The target is Mu-like prophage FluMu protein gp41 from Rhodospirillales, in a sequence that may be a single domain of it.

Target sequence: MEHPEKIEGKDGTGLKVGDVHYDTVIMRQLNAAEVSQAAQAGERLVFAPARDGGDPIPLLVQSPAKVTEERICRMVARLEAGGGQSHPGPLNTAFLKELSSRDYDALIAAAELIDAAAANVITGVDKRGRDPGADGDD

Starting design, a 94-residue minibinder: SNYDKYISDEEKKKYVKKIMKAIVKFIKKKKLKGIFEVQIFSYKKKVYVRIEPIDYEDDEKDEKDAKKLRKYLRKVFKKEVRIIDEEPYYGELQ

Computed backbone of the complex, before any changes:
């Protein structure tokens, strides 16, 4: 399922790539391998000096926020502009620095809708009374 | 394109061990005092390692030491692993 999201960019002119300003992000579902890669990319090792001058002790740090960022970037199928231009995804997390907070919230909401739609197919949608046509055109 | 291939947990453990060992060796040898954050990920069948200093005490020295660490790791791993200092757009990782 592809889900278009309009973006304003942090300065209101969209996301510039080359000479084109993109105003639309097309989001798509990830497969299991891509989910695993996002989880791997969200892990960090932190090397800090040991107190006694011995070997540095690495700490494994897991950050759900970083995993979410990596998932969002990988869920980008492409960017689109009004002139019909297209820029292929996936994107790296530097893309997120060019979004407004409103843009990022919209992408997270789109990702949740995509994930929920996949879960409903698997877990028996008829248990819910929810209309599958309740849209995200908002 | 997309993420057609991922690193298994076992493959990741192997890279983590190799990278940890090399980083520990260099930090001890050069007596580096900075705190370094390391991210390991894969894209298009290649393994990438991003290394950055965090919690700076001396921005100039910590960045200089990070550059030395990255240079060392590039010598150790050559083509096996790509050593980077920030996350580029994925179109740049071709």
């Amino acid at each position: 399922m592809e889900h278009p999201e309009k973006i304003e960019g942090k300065d209101g002119t969209g996301l510039k790539v080359g000479d084109v300003h993109y105003d639309t992000v097309i989001m798509r579902q990830l497969n299991a391998a891509e989910v695993s890669q996002a989880a791997q990319a969200g892990e960090r090792l932190v090397f800090a000096p040991a107190r006694d001058g011995g070997d540095p002790i690495p700490l494994l740090v897991q950050s759900p926020a970083k995993v979410t960022e990596e998932r969002i970037c990988r869920m980008v199928a492409r960017l689109e502009a009004g002139g019909g231009q297209s820029h292929p995804g996936p994107l790296n997390t530097a893309f997120l620095k060019e979004l407004s907070s409103r843009d990022y919230d919209a992408l997270i909401a789109a990702a949740e809708l995509i994930d929920a739609a996949a879960a409903n197919v698997i877990t028996g949608v008829d248990k819910r009374g929810r209309d599958p046509g309740a849209d995200g055109d908002d | 394109s997309n993420y057609d291939k991922y690193i298994s947990d076992e493959e990741k453990k192997k890279y983590v061990k190799k990278i940890m060992k090399a980083i520990v060796k260099f930090i001890k040898k050069k007596k580096l005092k900075g705190i370094f954050e390391v991210q390991i990920f894969s894209y298009k069948k290649k393994v990438y390692v991003r290394i950055e200093p965090i919690d700076y005490e001396d921005d100039e020295k910590d960045e200089k030491d990070a550059k030395k660490l990255r240079k060392y790791l590039r010598k150790v791993f050559k083509k096996e692993v790509r050593i980077i200092d920030e996350e580029p757009y994925y179109g740049e990782l071709q």

Every structure and every effect on binding described here was computed with a structure prediction model and its scoring of the interface; nothing was measured.

## Variant 1: V24A

The starting design was the first incumbent. Val24 sat on the binder's first helix, where it packed against Phe47 and Pro56 of the target. The replacement was alanine, which is also nonpolar but smaller.

Binding to the target was what was examined for the V24A variant, and the predicted result was parity with the incumbent, which stayed in place.

In the model, Ala24 kept Pro56 but no longer reached Phe47. Elsewhere, the binder's Lys12 lost its packing on target Gln40. A likely reason for the small effect is that Ile23 and Ile27, on the same helix, still covered Phe47 with nonpolar surface.

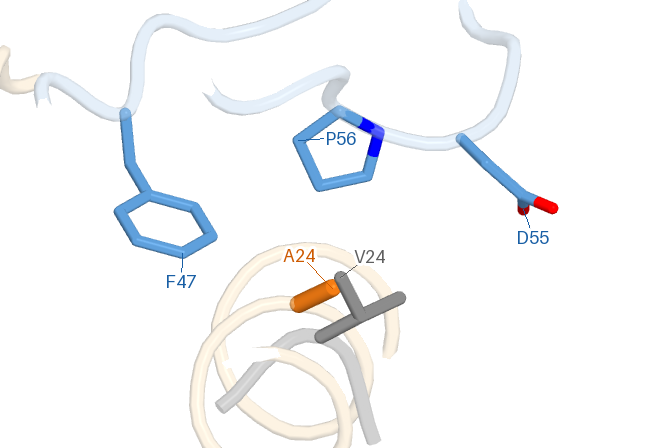
Close-up of V24A, with the old side chain in gray, the new one in orange and target residues Phe47, Asp55 and Pro56 in blue. The close-ups each come from a single predicted structure, whose polar contacts are dashed; the text counts only contacts that most of the models share.

## Variant 2: G34A

Gly34 lay in the loop between the first helix and the first strand of the binder. It had only slight contact with the target's Phe47 and Pro49. Alanine added a single methyl group.

Binder with G34A: predicted to be a hit comparable to the incumbent, which was kept.

Ala34 made the same slight contact with Phe47 and Pro49, and Lys12 again lost its packing on Gln40. The added methyl group was probably too small a change, at too marginal a position, to matter much.

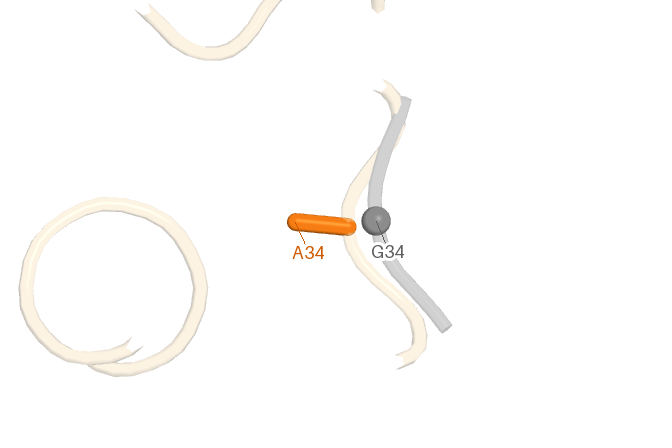
Close-up of G34A, with the old binder laid onto the new pose and no target residue close enough to be drawn.

## Variant 3: K12Y

Lys12 was on the first helix. It packed on the target's Gln40 and formed a salt bridge with Glu43. Tyrosine replaced a flexible, positively charged chain with an aromatic ring carrying a hydroxyl group, so the salt bridge had to be given up.

Against the incumbent, the K12Y variant won on predicted affinity, and by a large margin. It became the new incumbent, and Tyr12 was carried forward.

Tyr12 still packed on Gln40. The binder's Tyr6, in the loop before the helix, gained hydrogen bonds to target Asn31 and Glu34 and also packed on Glu34. There were losses too: Met20 no longer packed on Phe47, nor Tyr90 on Leu91. The inference is that a broad aromatic surface at position 12, together with the new Tyr6 contacts, was worth more than the lost charge pair.

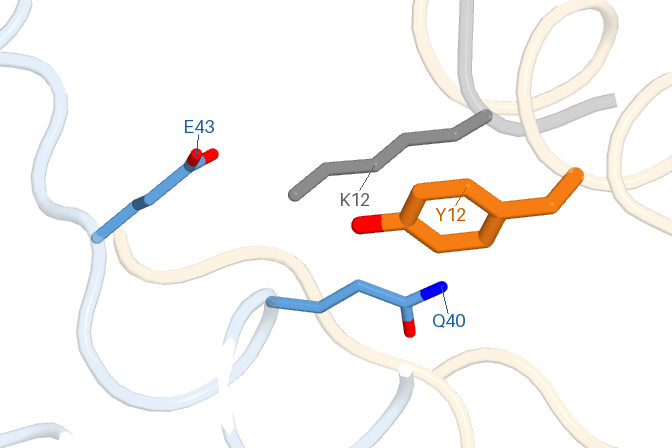
Close-up of K12Y, with target residues Gln40 and Glu43 drawn.

## Variant 4: G34A

The glycine-to-alanine replacement was tried again, now in the Tyr12 background. Here Gly34 had slight contact with Phe47, Ala48 and Pro49 of the target.

Variant G34A behaved as a binder equivalent to the incumbent, according to the prediction. Glycine was retained.

Ala34 still grazed Phe47 and Pro49 but not Ala48, and the binder's Lys28 lost its packing on Pro56. As before, position 34 seems to sit too far out at the edge of the interface for one methyl group to count.

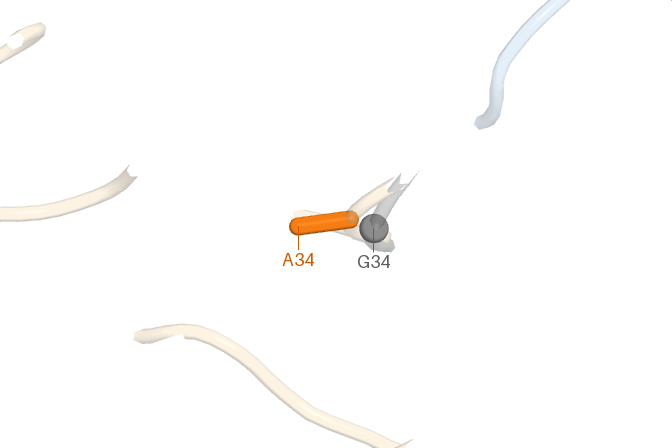
Close-up of G34A in the Tyr12 background, with no target residue close enough to be drawn.

## Variant 5: V24A

The helix replacement was also repeated in the Tyr12 background. Val24 now packed on three target residues: Phe47, Asp55 and Pro56.

Binding to the target was again the question for V24A, and the modelled result was again parity with the incumbent. Valine stayed.

Ala24 kept only Pro56. Around it, contacts were exchanged: Met20 regained Phe47, Tyr90 regained Leu91, and Lys28 packed on Gly54 instead of Pro56. These new nonpolar contacts may have made up for the surface that alanine gave away.

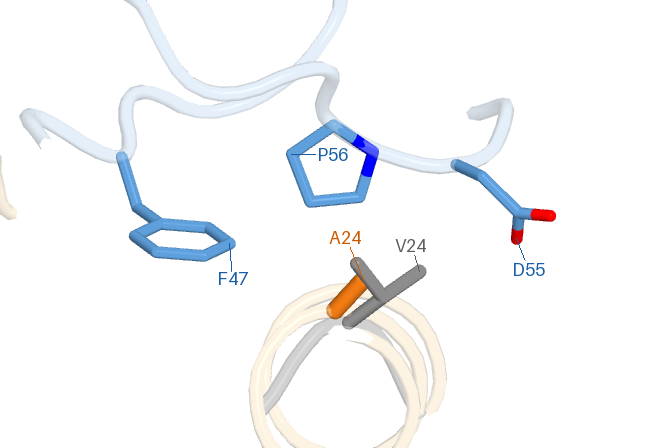
Close-up of V24A in the Tyr12 background, with target residues Phe47, Asp55 and Pro56 drawn.

## Variant 6: I35T

Ile35 was in the loop just before the binder's first strand and packed on the target's Ala48. Threonine is similarly branched but smaller, and it carries a hydroxyl group.

Binder with I35T: a comparable hit to the incumbent, by prediction. Isoleucine was retained.

Thr35 also packed on Ala48, and no other contact changed. Ala48 offers only a methyl group, so a large nonpolar side chain probably had little extra to gain there.

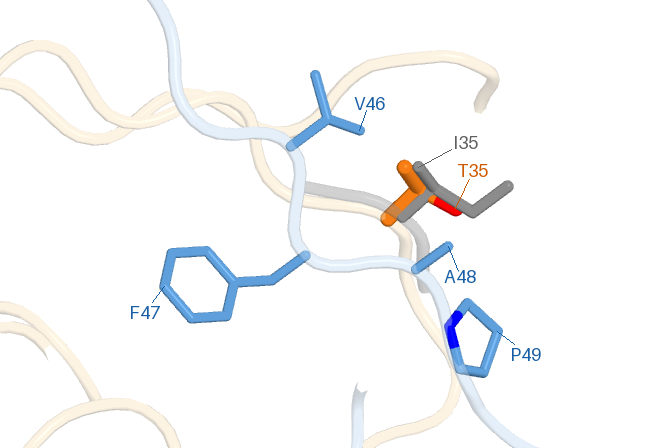
Close-up of I35T, with target residues Val46, Phe47, Ala48 and Pro49 drawn.

## Variant 7: Y12N

This variant returned to position 12, where Tyr12 packed on the target's Gln40. Asparagine is much smaller, polar and uncharged, and has no ring.

Against the incumbent, the Y12N variant lost on predicted affinity, and the loss was large. Tyr12 stayed.

Asn12 held no steady contact with the target, and the whole pose shifted. Tyr6 lost its hydrogen bonds to Asn31 and Glu34 and its packing on Ala33, while Met20 gained packing on Phe47. The short polar side chain presumably could not supply the surface that the tyrosine ring had placed against Gln40.

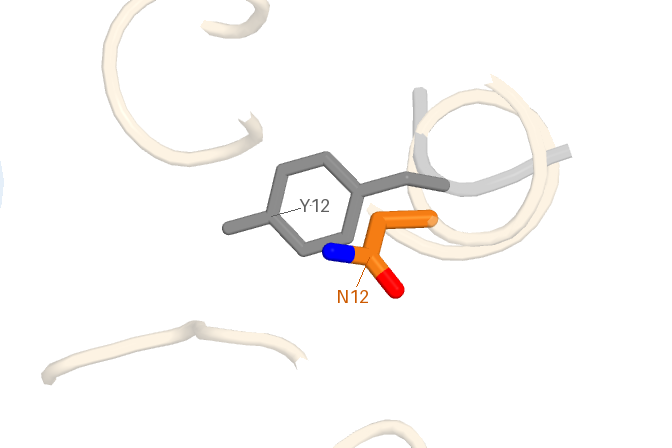
Close-up of Y12N, with the old binder laid onto the new pose and no target residue close enough to be drawn.

## Variant 8: M20A

Met20, on the first helix, packed on Leu45 and Pro58 of the target. Alanine removed most of that long, nonpolar side chain.

Variant M20A behaved as a binder equivalent to the incumbent in the computed ranking. Methionine was kept.

Ala20 still touched Pro58 but not Leu45. Three other contacts went: the Tyr6 hydrogen bond to Glu34, the packing of Ile35 on Ala48, and the backbone pairing of Phe36 with Phe47. One contact appeared, a salt bridge between the binder's Glu52 and the target's Arg44. That pairing of opposite charges may have offset the losses, though the contacts alone do not prove it.

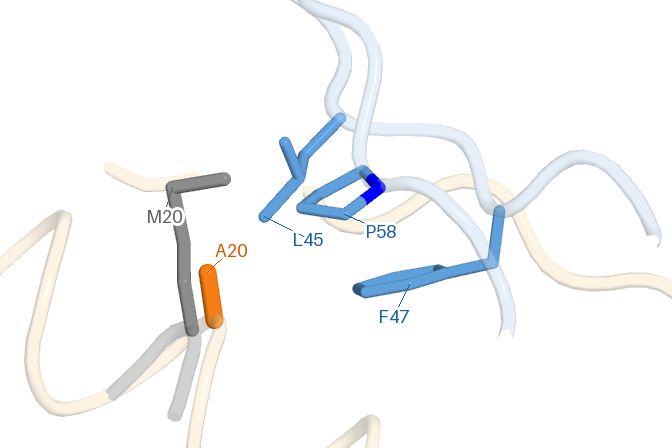
Close-up of M20A, with target residues Leu45, Phe47 and Pro58 drawn.

## Variant 9: F41V

Phe41 was on the binder's first strand, packing on Gln40 and Ala41 of the target. Valine is nonpolar too, but smaller and without a ring.

Binding to the target was examined for the F41V variant, and the predicted result was a plain loss relative to the incumbent. Phenylalanine stayed.

Val41 kept Ala41 but lost Gln40. Nearby, Ile40 stopped packing on Leu45, and the hydrogen bond between Ser42 and target Gln37 disappeared, as did the one between Tyr6 and Asn31. The smaller side chain probably left Gln40 less well covered.

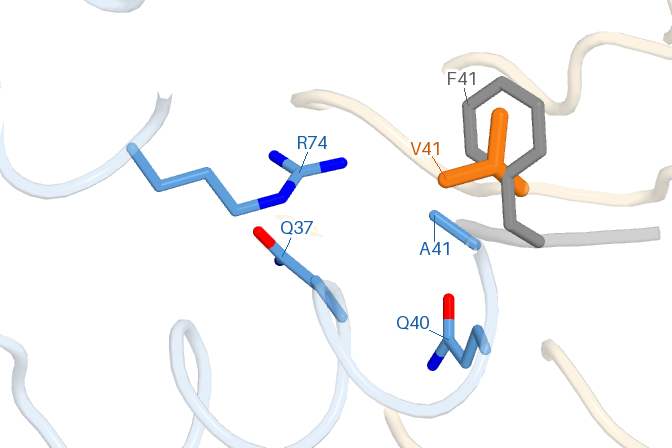
Close-up of F41V, with target residues Gln37, Gln40, Ala41 and Arg74 drawn.

## Variant 10: E87K

Glu87 sat in a loop near the binder's C-terminal end, close to the target's Glu70, which carries the same negative charge. Lysine reversed the charge on the binder's side.

Binder with E87K: expected to be a hit comparable to the incumbent. Glutamate was retained.

Lys87 found no steady contact with the target. Leu93 of the binder gained packing on Pro90. The replacement removed a pair of like charges, but it apparently formed no salt bridge in exchange, which may be why the balance hardly moved.

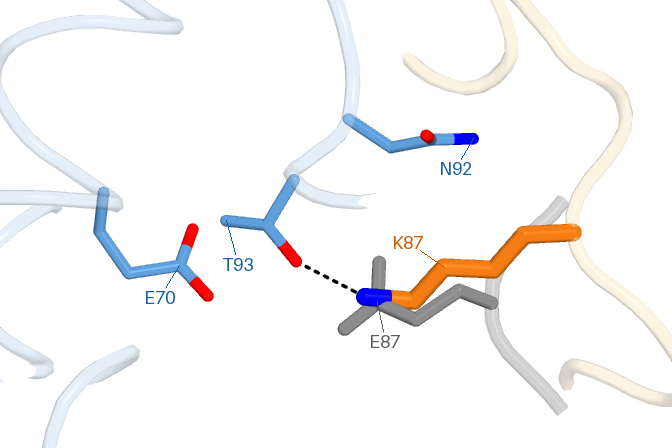
Close-up of E87K, with target residues Glu70, Asn92 and Thr93 drawn.

## Variant 11: Y12M

Position 12 was tested once more, with Tyr12 packing on Gln40 as before. Methionine is long, flexible and nonpolar, but not aromatic.

Against the incumbent, the Y12M variant lost on predicted affinity. The loss was plain, though not as large as with asparagine, and tyrosine was kept.

Met12 did pack on Gln40. Even so, Tyr6 lost its hydrogen bond to Asn31, Phe41 lost its packing on Gln40, and the backbone of Ser42 bonded to Arg74 instead of Gln40. Asp9 gained a hydrogen bond to the target's Ser36. Simply touching Gln40 was evidently not enough, and the aromatic ring seems to be what methionine could not replace.

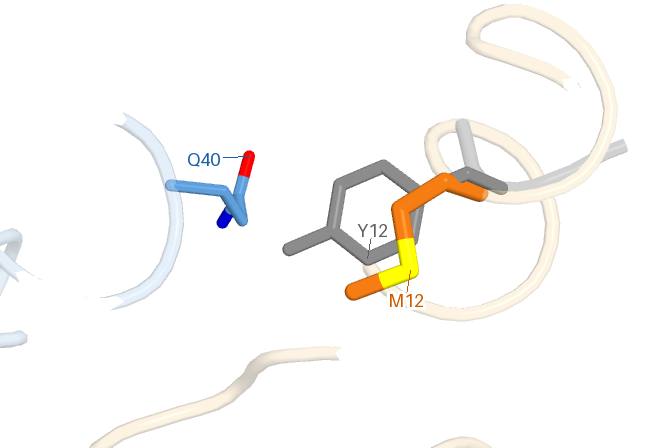
Close-up of Y12M, with target residue Gln40 drawn.

## Variant 12: Y89N

Tyr89 was in the loop near the C-terminal end of the binder, where it made only slight contact with the target's Asn92. Asparagine exchanged a large aromatic side chain for a small polar amide.

Variant Y89N behaved as an improved binder in the prediction, by a plain margin. It became the new incumbent, carrying both Tyr12 and Asn89.

Asn89 formed a hydrogen bond to Asn92, and Lys28 gained packing on Gly54. The likely reason is matched polarity: an amide suits a polar neighbor that the tyrosine had hardly used.

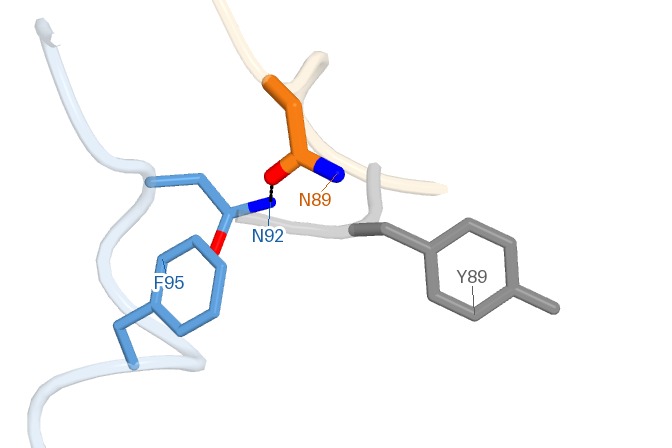
Close-up of Y89N, with the old binder laid onto the new pose and target residues Asn92 and Phe95 drawn.

## Variant 13: F41L

Phe41 still packed on Gln40 and Ala41 of the target. Leucine is larger than valine, but it also lacks a ring.

Binding to the target was examined for F41L, and the computed result was a loss relative to the incumbent. Phenylalanine stayed.

Leu41 kept Ala41 and lost Gln40, just as valine had. The Tyr6 bond to Asn31, the Ser42 backbone bond to Gln40 and the packing of Lys28 on Gly54 also went. New contacts did form: Tyr3 on Ala33, Tyr6 on Gln37, and an Asp9 hydrogen bond to Ser36. They evidently did not compensate, which suggests that the aromatic ring itself matters at position 41.

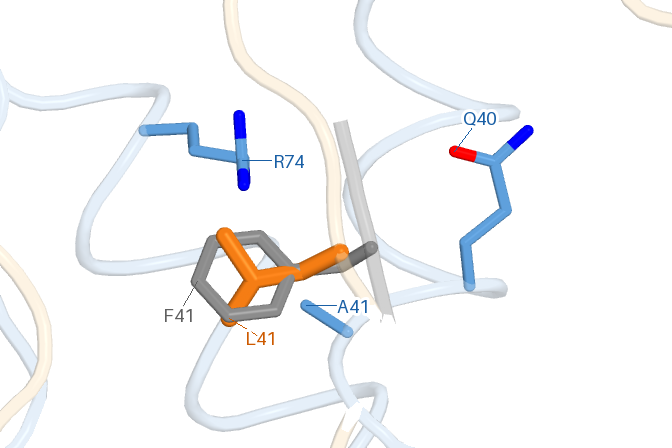
Close-up of F41L, with target residues Gln40, Ala41 and Arg74 drawn.

## Variant 14: F36I

Phe36 was on the first strand, paired backbone to backbone with Phe47 of the target. Isoleucine changed the side chain from aromatic to branched aliphatic.

Binder with F36I: a comparable hit to the incumbent, as modelled. Phenylalanine was retained.

Ile36 kept the backbone hydrogen bond. Packing was lost elsewhere, by Lys28 on Gly54, Ile35 on Ala48 and Ile54 on Val46. The main contact here belongs to the backbone, which probably explains the tolerance for a different side chain.

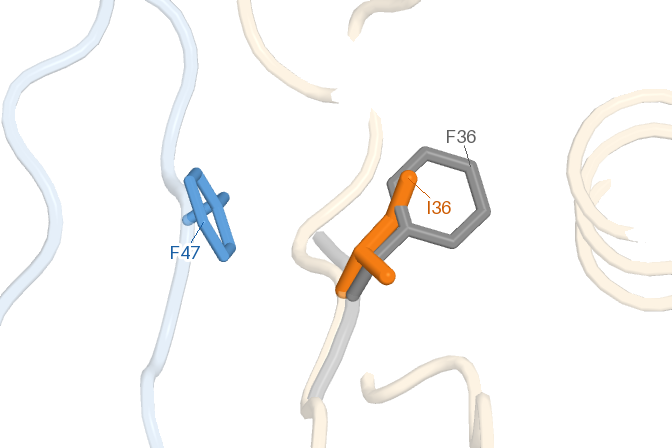
Close-up of F36I, with target residue Phe47 drawn.

## Variant 15: N2Q

Asn2, near the binder's N-terminus, had slight contact with the target's Asn31. Glutamine kept the amide and lengthened the side chain.

Against the incumbent, the N2Q variant tied on predicted affinity, and asparagine was kept.

Gln2 had no steady contact with the target. Since the original contact was so slight, there was probably little to lose.

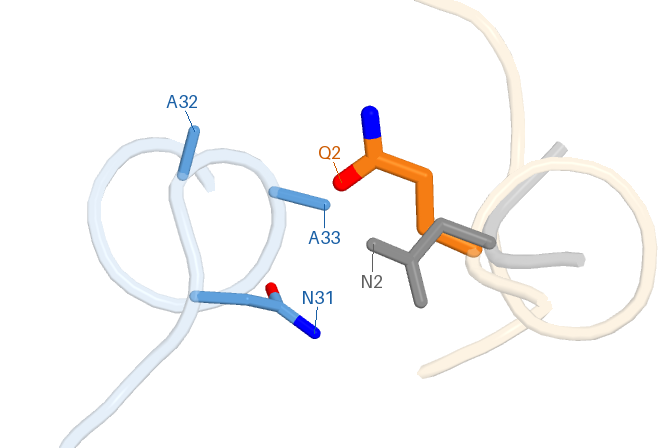
Close-up of N2Q, with target residues Asn31, Ala32 and Ala33 drawn.

## Variant 16: V24A

The alanine replacement was tested again, this time with Tyr12 and Asn89 both present. Val24 packed on Phe47, Asp55 and Pro56.

Variant V24A behaved as a binder equivalent to the incumbent, by prediction. Valine stayed.

Ala24 kept Pro56 alone, and nothing else changed. Ile23 and Ile27 still packed on Phe47, so the nonpolar cover there was probably sufficient without Val24.

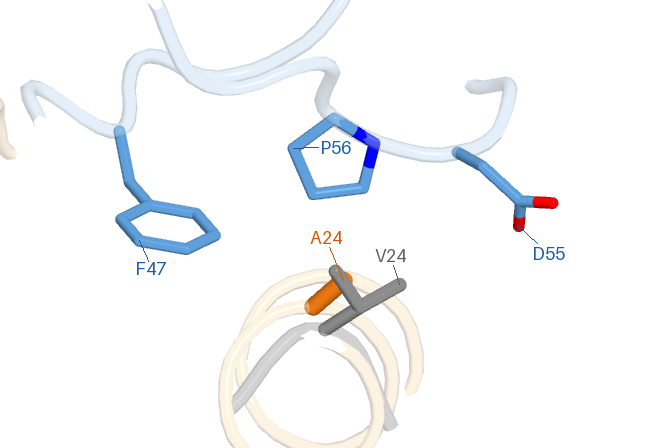
Close-up of V24A in the background with Tyr12 and Asn89, with target residues Phe47, Asp55 and Pro56 drawn.

## Variant 17: V24I

The same valine, with the same three contacts, was then made larger. Isoleucine added one methylene group.

Binding to the target was examined for V24I, and the predicted result was parity with the incumbent. Valine was retained.

Ile24 packed on Phe47, Asp55 and Pro56, exactly as valine had. The extra bulk brought no new contact, which fits the unchanged prediction.

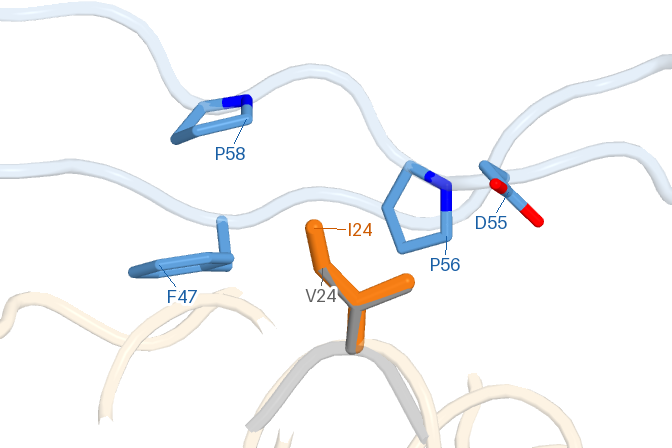
Close-up of V24I, with target residues Phe47, Asp55, Pro56 and Pro58 drawn.

## The best design

The overall best was the incumbent from the Y89N variant. It differs from the starting design by K12Y and Y89N, and it was predicted to bind far better than that start.

Best design: SNYDKYISDEEYKKYVKKIMKAIVKFIKKKKLKGIFEVQIFSYKKKVYVRIEPIDYEDDEKDEKDAKKLRKYLRKVFKKEVRIIDEEPNYGELQ

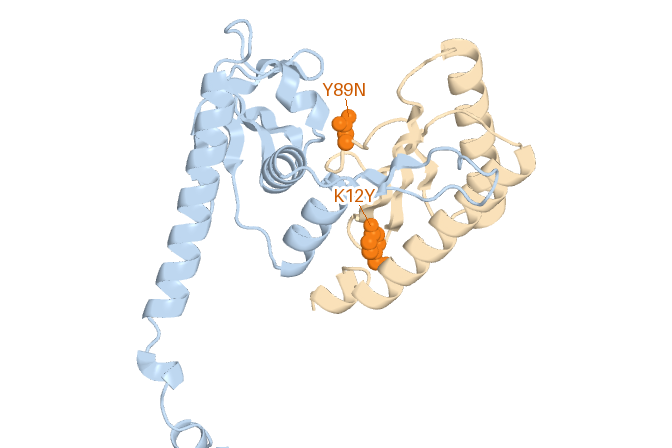
The whole final complex, with the target in pale blue, the binder in pale orange and the side chains that differ from the start shown as orange spheres.

## What this target wants from a binder

The predictions favored an aromatic residue at binder position 12, against target Gln40. Tyrosine was far better than lysine there, methionine was worse than tyrosine, and asparagine was far worse. Position 41 also favored an aromatic side chain, since valine and leucine both lost Gln40 and ranked worse than phenylalanine. All four losing variants, at these two positions, also lost the Tyr6 hydrogen bond to Asn31. That contact looks worth protecting, although Tyr6 itself was never changed.

At position 89, facing Asn92, a small polar amide was favored over a large aromatic ring. Only that one exchange was tried.

Nonpolar side chains on the first helix covered Phe47 and Pro56. Position 24 tolerated alanine, valine or isoleucine, and position 20 tolerated alanine, so no single one of these side chains appeared decisive. Positions 2, 34, 35, 36 and 87 were similarly forgiving of the replacements tried.

Other modelled contacts are sensible to keep but were not tested: the salt bridges from Glu37 to Arg44 and from Lys28 to Asp55, and the backbone pairing of Val38 with Leu45.

The predictions advise against small or non-aromatic replacements at positions 12 and 41. They also suggest that removing a like-charge pair, as at position 87, brings little unless the new side chain finds a partner.